A tyrosine on one helix of cytochrome c oxidase assembly factor 6 homolog lay at the heart of this binding site, ringed by side chains from a 72-residue helical minibinder.

Target sequence: MAAPSMKERQDCWGARDAYWKCLDEHTEDASQCKKLRSSFESSCPQQWIKYFDKRRDYLKFKEKFEAGQFEPSQTTAKS

Starting binder: SEEELRLLEKLKKLAEEKNDEFLKEMYLNIVEMMKFMEKLKKINPKEYEKAKKKFGIVEFLKIMIRIAKGLQ

The two are predicted to dock like this:
């Protein structure tokens, strides 16, 4: 009734996954993923969209940091 | 911070109370993020300050609590 049904959750998460996959394939270039972004925005409650956008930003930041991980500590040892 | 911990406790209680898989997932994710931020602060304080400003854990928790209150 008020809360998203199981199907509505599945539709939302599916649209999110498709949009995130498109961003992965296009090096985070959202301009190439506009249709999928629109689908994501229509499929999910607004607060869920805000949560997922922030979550992706964090995951991409974490991934980048871990990929170049701790090189600063090795590099800073040289002074 | 105190506000972060207060909001985290509130989210934990809502996740337990509603017994919702998405709420439980969000709780675990924010706990993991907070742990990562503490590691980042030790390793690279400059990047920590940028990430703290960019991600806004308090705002993140507030969004999660709004989601939790909308779930039955």
């Amino acid at each position: 009734m008020a809360a998203p049904s199981m199907k509505e959750r599945q539709d939302c998460w599916g649209a999110r996954d498709a949009y995130w996959k498109c961003l992965d394939e296009h090096t985070e270039d959202a301009s190439q993923c506009k249709k999928l972004r629109s689908s994501f925005e229509s499929s999910c409650p607004q607060q869920w969209i805000k949560y997922f956008d922030k979550r992706r930003d964090y995951l991409k930041f974490k991934e980048k940091f871990e990929a170049g991980q701790f090189e600063p500590s090795q590099t800073t040892a040289k002074s | 911070s105190e506000e972060e911990l207060r909001l985290l406790e509130k989210l934990k209680k809502l996740a337990e109370e509603k017994n919702d898989e998405f709420l439980k997932e969000m709780y675990l994710n924010i706990v993991e993020m907070m742990k990562f931020m503490e590691k980042l602060k030790k390793i690279n304080p400059k990047e920590y300050e940028k990430a703290k400003k960019k991600f806004g854990i308090v705002e993140f928790l507030k969004i999660m609590i709004r989601i939790a209150k909308g779930l039955q």

That tyrosine, the target's Tyr51, met Phe22, Met26 and Asn29 from the binder's second helix and Phe60, Ile63, Met64 and Ile67 from its fourth. The target offered more aromatic surface on either side: Trp13, Trp48 and Phe52 in one direction, Tyr58, Phe61 and Phe65 in the other.

All structures and outcomes here were computed from models of the interface, not measured. Each round introduced mutations into the parent, meaning the best binder so far, and only a predicted gain was carried forward.

## Round 1: Glu32, Glu47, Arg66

E32G, E47L and R66S left predicted binding about the same, so the parent stayed. Gly32 gave up a hydrogen bond to target Tyr58 and a salt bridge to target Lys62. Meanwhile Leu47, in the third helix, settled against the target's Phe61, Phe65 and Phe70, and Ser66 hydrogen-bonded to its Gln47. The new contacts may have offset the lost ones.

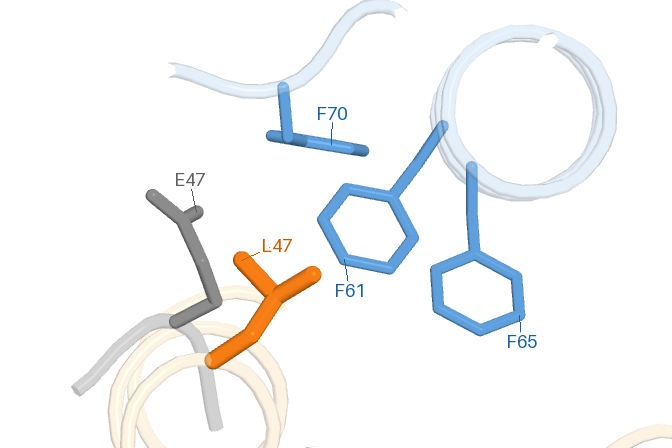
E47L, with the old side chain in gray, the new one in orange, and target Phe61, Phe65 and Phe70 in blue. The close-ups each come from a single predicted structure, whose polar contacts are dashed; the text follows the consensus of the predictions, so the two can differ.

## Round 2: Leu40, Met64, Ile67

L40A, M64F and I67V brought a predicted loss. The small Ala40 still touched target Phe65 but no longer reached Phe61. Neither Phe64 nor Val67 kept its predecessor's contact with target Tyr51, which suggests that shape mattered around this ring as well as hydrophobicity.

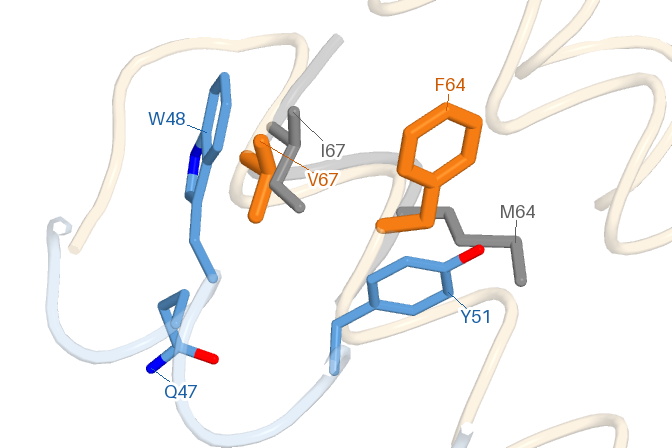
I67V and M64F beside target Gln47, Trp48 and Tyr51.

## Round 3: Phe22, Met26, Leu71

With F22L, M26V and L71M, the design was less likely to bind, by the model. Phe22 had nestled among the target's Trp13, Trp48, Tyr51 and Phe52, whereas leucine reached only Trp13 and Arg9. Val26 added contact with target Trp48, and Met71 found no lasting partner. Withdrawing a ring from the aromatic cluster was a plausible cause.

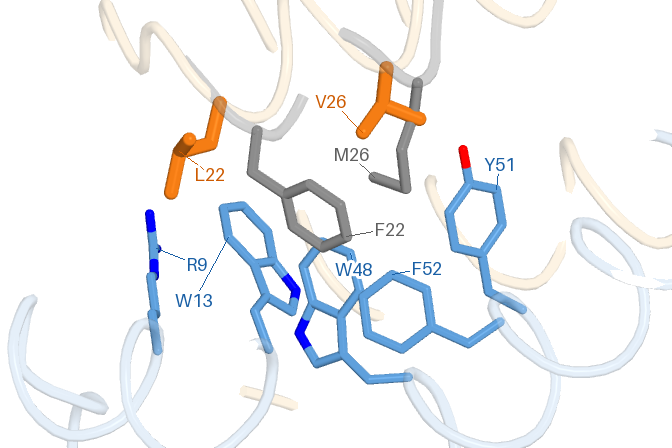
F22L and M26V with target Arg9, Trp13, Trp48, Tyr51 and Phe52.

## Round 4: Lys54, Phe55, Leu71

K54G, F55V and L71F made no appreciable difference to predicted binding and were not kept. Val55 preserved a backbone hydrogen bond to target Lys54 but shed the ring's contacts with target Asp57, Tyr58 and Phe61. Gly54 and Phe71 only grazed the surface. New backbone hydrogen bonds from binder Gln72 to target Gln46 and Gln47 may have compensated.

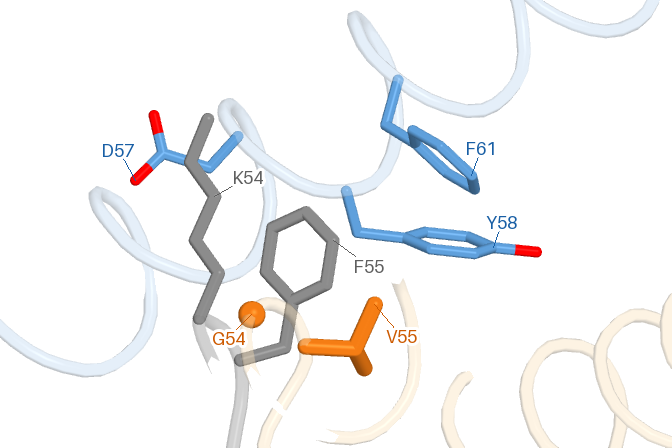
F55V and K54G near target Asp57, Tyr58 and Phe61.

## Round 5: Glu32, Met33, Ile67

E32M, M33D and I67F produced a large predicted loss, and the binder shifted on the target. Met32 could not form glutamate's polar bonds, and Phe67 left the target's Gln47, Trp48 and Tyr51. Asp33 did gain a salt bridge to target Arg55 and a hydrogen bond to Tyr58, but such bonds may not repay the cost of stripping water from a charge.

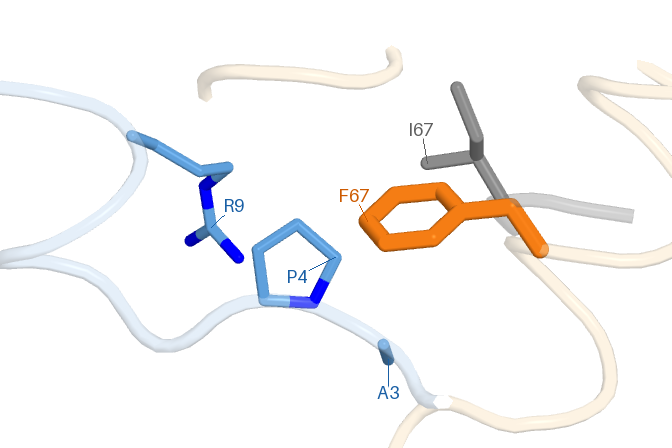
I67F with target Ala3, Pro4 and Arg9, the old binder overlaid on the new pose.

## Round 6: Glu47, Met64

The E47M and M64R variant was predicted to bind worse. Met47 picked up contacts with target Phe61 and Phe70, and Arg64 still lay against Tyr51 of the target. However, binder Phe60 came away from that tyrosine and from target Arg55, so the charged arginine may have disturbed its hydrophobic neighbors.

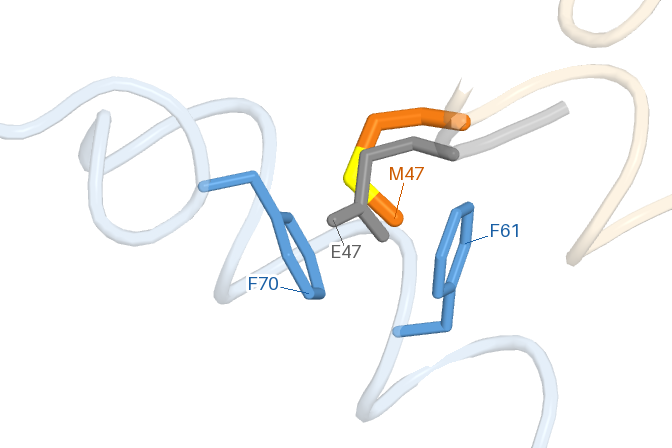
E47M beside target Phe61 and Phe70.

## Round 7: Arg66, Ile67

Pairing R66H with I67F gave a predicted loss. His66 only brushed target Gln47, where arginine had rested. Isoleucine had spanned the target's Gln47, Trp48 and Tyr51, but Phe67 retained just Trp48. A larger side chain thus covered less of the site, perhaps because its rigid ring did not fit.

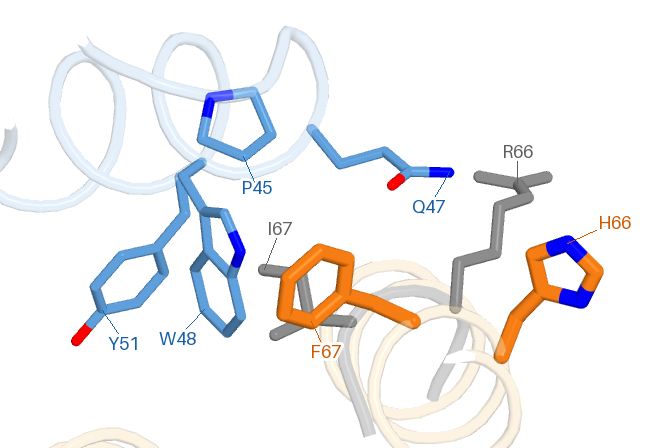
I67F and R66H with target Pro45, Gln47, Trp48 and Tyr51.

## Round 8: Met26, Glu32

M26V and E32V made binding less likely, by the model. Val32 lost the bonds to target Tyr58 and Lys62, this time without the added aromatic contacts of round 1. Val26 stayed on target Tyr51, but binder Asn29 lost its hydrogen bond to that ring and Ile67 its packing. Valine's low helix propensity may also have contributed.

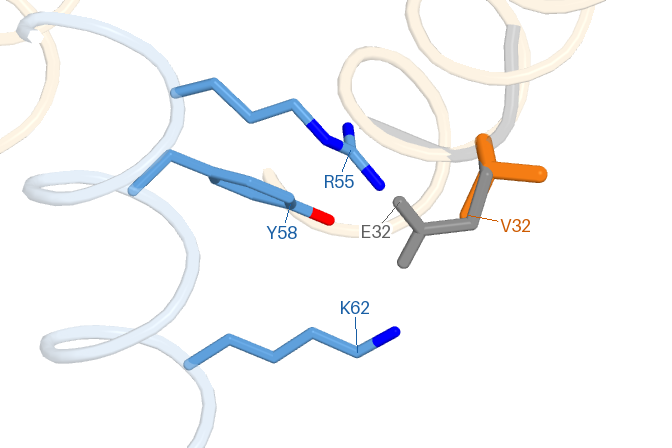
E32V facing target Arg55, Tyr58 and Lys62.

## Round 9: Asn44, Phe55

N44D and F55L yielded a predicted gain, and both entered the parent. Leu55 kept the backbone hydrogen bond to target Lys54 and the packing against Asp57 and Tyr58, while releasing Phe61. Binder position 44, in a loop, hardly met the target before or after. The contacts did not explain the gain, and neither mutation was tested alone.

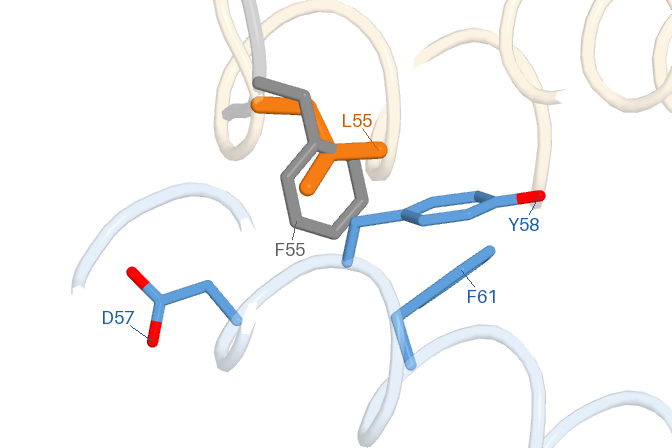
F55L against target Asp57, Tyr58 and Phe61.

## Round 10: Asp20, Glu59

Adding D20Y and E59D to the new parent led to a predicted loss. Asp20, in a binder loop, had formed a salt bridge with target Arg9 that a neutral tyrosine could not replace. Nearby, binder Phe22 slipped off target Tyr51 and Phe52. Position 59 remained marginal, making the loop mutation the likelier cause.

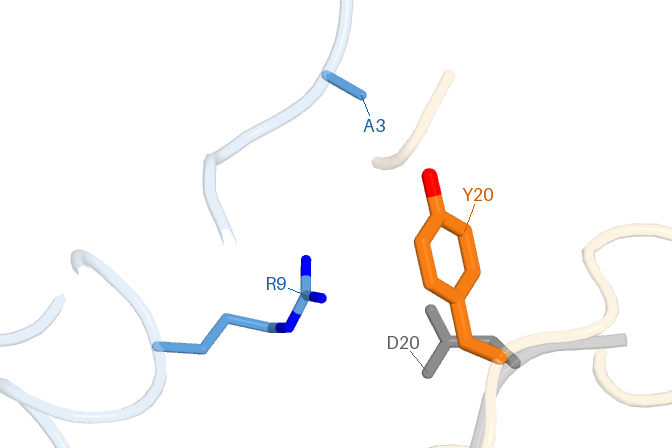
D20Y near target Ala3 and Arg9.

## Round 11: Phe36, Leu55, Phe60

F36I, the reversion L55F and F60W were together predicted to weaken binding. Ile36 kept the same partners, Phe55 regained target Phe61, and Trp60 extended to target Tyr58. Yet binder Glu32 and Ala51 lost their packing against Tyr58 and Phe61, respectively. The bigger rings may have crowded them out, although the contacts gave no firm explanation.

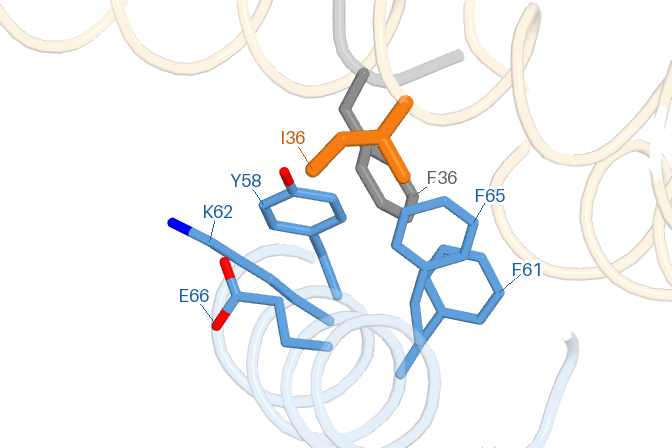
F36I among target Tyr58, Phe61, Lys62 and Phe65.

## Round 12: Leu40, Phe60, Ile63

A large predicted loss followed L40H, F60I and I63H. Ile60 and His63 both lost target Tyr51, as did the unchanged binder Phe22, and His40 traded target Phe61 for Phe70. Replacing hydrophobic side chains with polar histidines while shrinking Phe60 probably undermined the core of the interface.

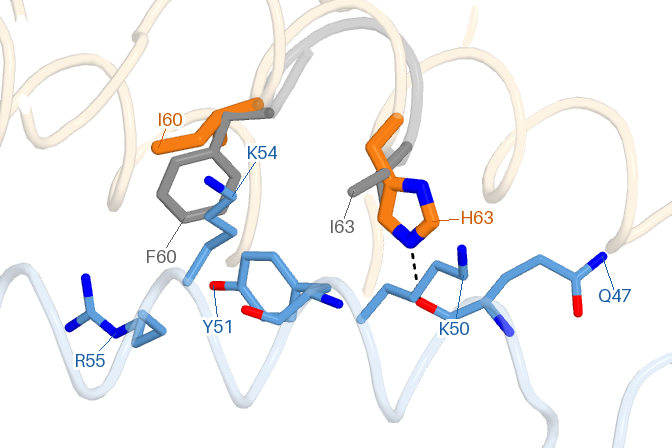
I63H and F60I with target Gln47, Lys50, Tyr51, Lys54 and Arg55.

## Round 13: Leu40, Arg66, Leu71

The design carrying L40Q, R66Q and L71M was predicted to bind worse. Polar Gln40 held target Phe65 but lost Phe61, and Gln66 drew back from target Gln47. Met71 made new contacts with the target's Ala3 and Trp48, but this extra packing at the binder's tail was apparently too little to compensate.

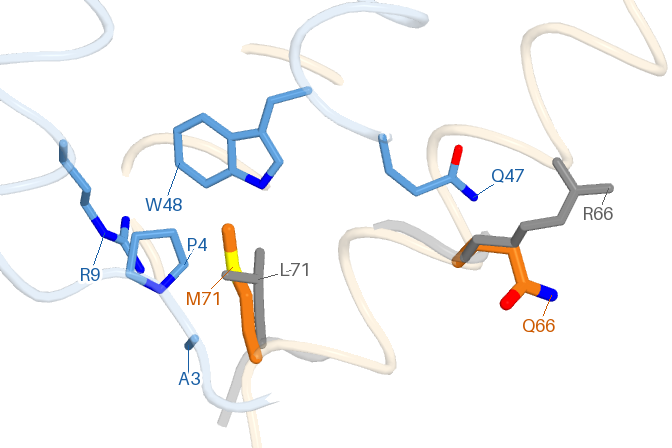
L71M and R66Q near target Ala3, Gln47 and Trp48.

## Round 14: Asn29, Ile67

N29K and I67L left the design far less likely to bind, by the model. Asn29 had hydrogen-bonded to target Tyr51 and Arg55. Lysine lost those bonds and put a positive charge near the target's Arg16 and Arg55, probably causing repulsion. Leu67, despite being an isomer of isoleucine, touched only target Trp48.

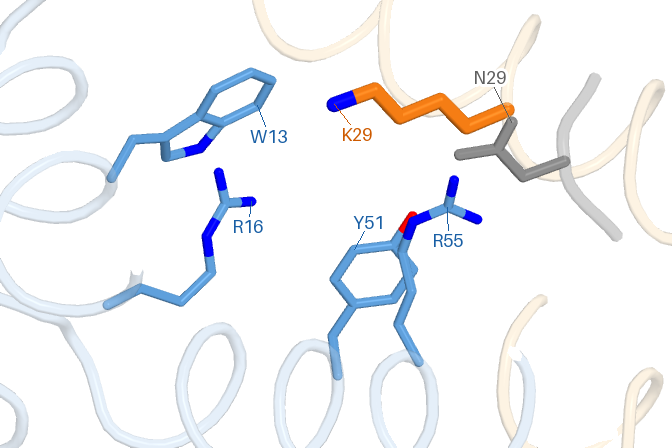
N29K with target Trp13, Arg16, Tyr51 and Arg55.

## Round 15: Phe22, Glu47, Arg66

F22W, E47D and R66K resulted in a predicted loss. Asp47 and Lys66 conserved both charge and contacts. Trp22, however, lay against the target's Arg9 and Trp13, away from Trp48, Tyr51 and Phe52. The indole may have been too bulky to sit where phenylalanine had.

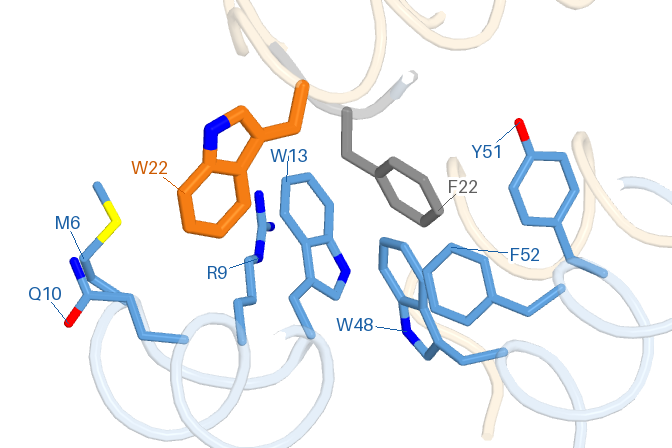
F22W with target Arg9, Trp13, Trp48, Tyr51 and Phe52.

## Round 16: Phe22, Leu55

F22W, now combined with L55V, was again predicted to bind worse than the parent. Here Trp22 kept the target's Trp13, Trp48 and Phe52 but still missed Tyr51. The shorter Val55 retained its backbone hydrogen bond while losing target Asp57 and Tyr58, so either mutation could have contributed.

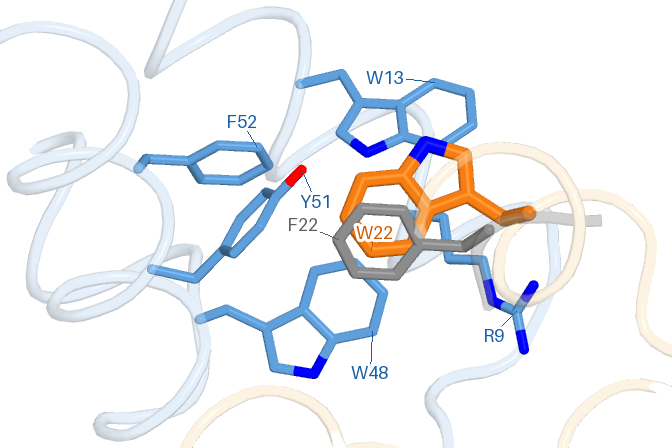
F22W beside target Trp13, Trp48, Tyr51 and Phe52.

## Round 17: Phe22, Glu47, Gly70

F22Y, E47Q and G70A lowered the modelled likelihood of binding. Gln47 reached target Phe65, and Ala70 had no stable partner. Tyr22 differed from phenylalanine by only a hydroxyl, yet it exchanged the target's Trp48, Tyr51 and Phe52 for Arg9, keeping Trp13. The cluster may have had no room for a polar tip.

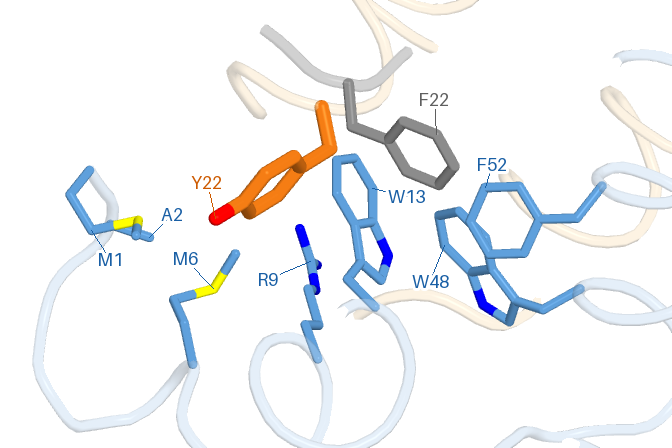
F22Y near target Arg9, Trp13, Trp48 and Phe52.

## Round 18: Asn29, Lys39, Gly70

With N29H, K39R and G70P, the design was predicted to bind better and became the parent. His29 kept a hydrogen bond and packing with target Arg55, though not the bond to Tyr51. Being mostly neutral, histidine probably avoided the repulsion that lysine faced. Arg39 and Pro70 merely skimmed the target, and the contacts did not reveal which mutation helped.

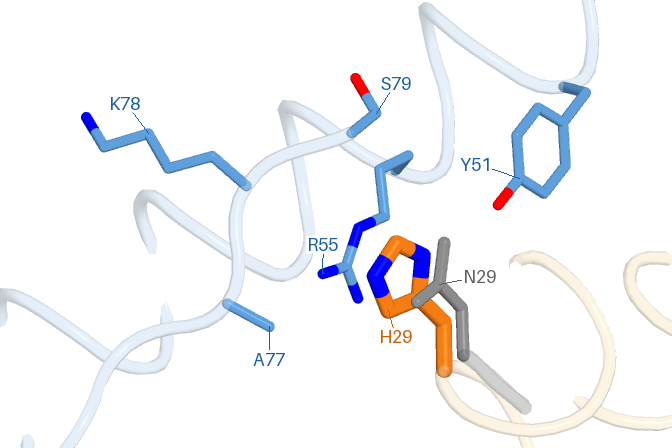
N29H beside target Tyr51 and Arg55.

## Round 19: Glu32, Ile43, Leu71

E32D, I43E and L71I caused a large predicted loss. Asp32 maintained the bonds to target Tyr58 and Lys62 but no longer packed against the tyrosine. Positions 43 and 71 were peripheral before and after. The charge of Glu43 may have been unwelcome near target Phe65, but the contacts did not account for so large an effect.

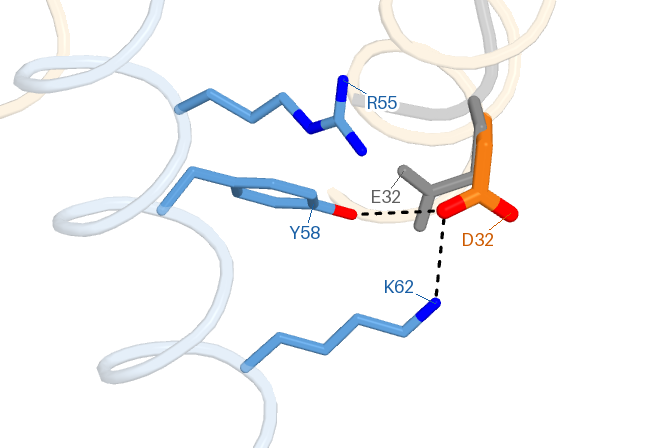
E32D facing target Arg55, Tyr58 and Lys62.

## What the target wants from a binder

The best design came from round 18. It carried N29H, K39R, N44D, F55L and G70P, had a confidently modelled interface, and was predicted to bind better than the starting binder.

Final binder: SEEELRLLEKLKKLAEEKNDEFLKEMYLHIVEMMKFMERLKKIDPKEYEKAKKKLGIVEFLKIMIRIAKPLQ

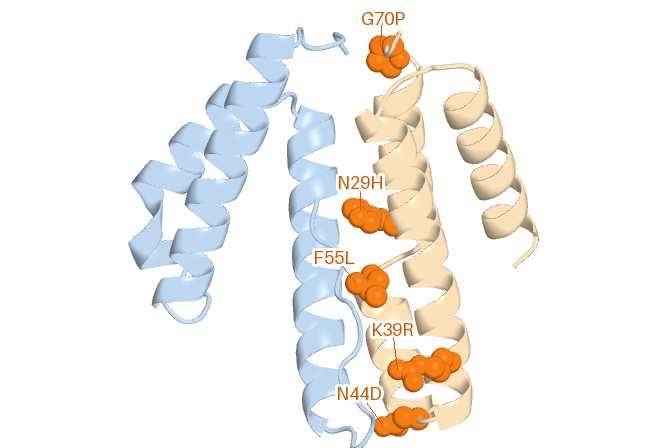
The final complex, with the target in pale blue, the binder in pale orange and the side chains that differ from the start as orange spheres.

Because mutations always came in groups, the preference at any one position is an inference. Above all, the predictions favored close hydrophobic packing around target Tyr51, supplied by binder Phe22, Met26, Phe60, Ile63, Met64 and Ile67. Every replacement of Phe22 or Ile67, however conservative, lost contact with that tyrosine and belonged to a design predicted to bind worse.

Along the target's Tyr58, Phe61 and Phe65, the favored designs used hydrophobic Met33, Phe36, Leu40 and Leu55. Their polar side chains complemented the target's positive charges: Asp20 met Arg9, His29 met Arg55, and Glu32 met Lys62, although losing that last pair was tolerated in one combination.

The predictions argued against a positive charge at binder position 29, charged residues at 33 or 64, small or polar residues at 40, and loss of the acid at 20. They also favored protecting the packing around the central tyrosine over adding contacts at the rim.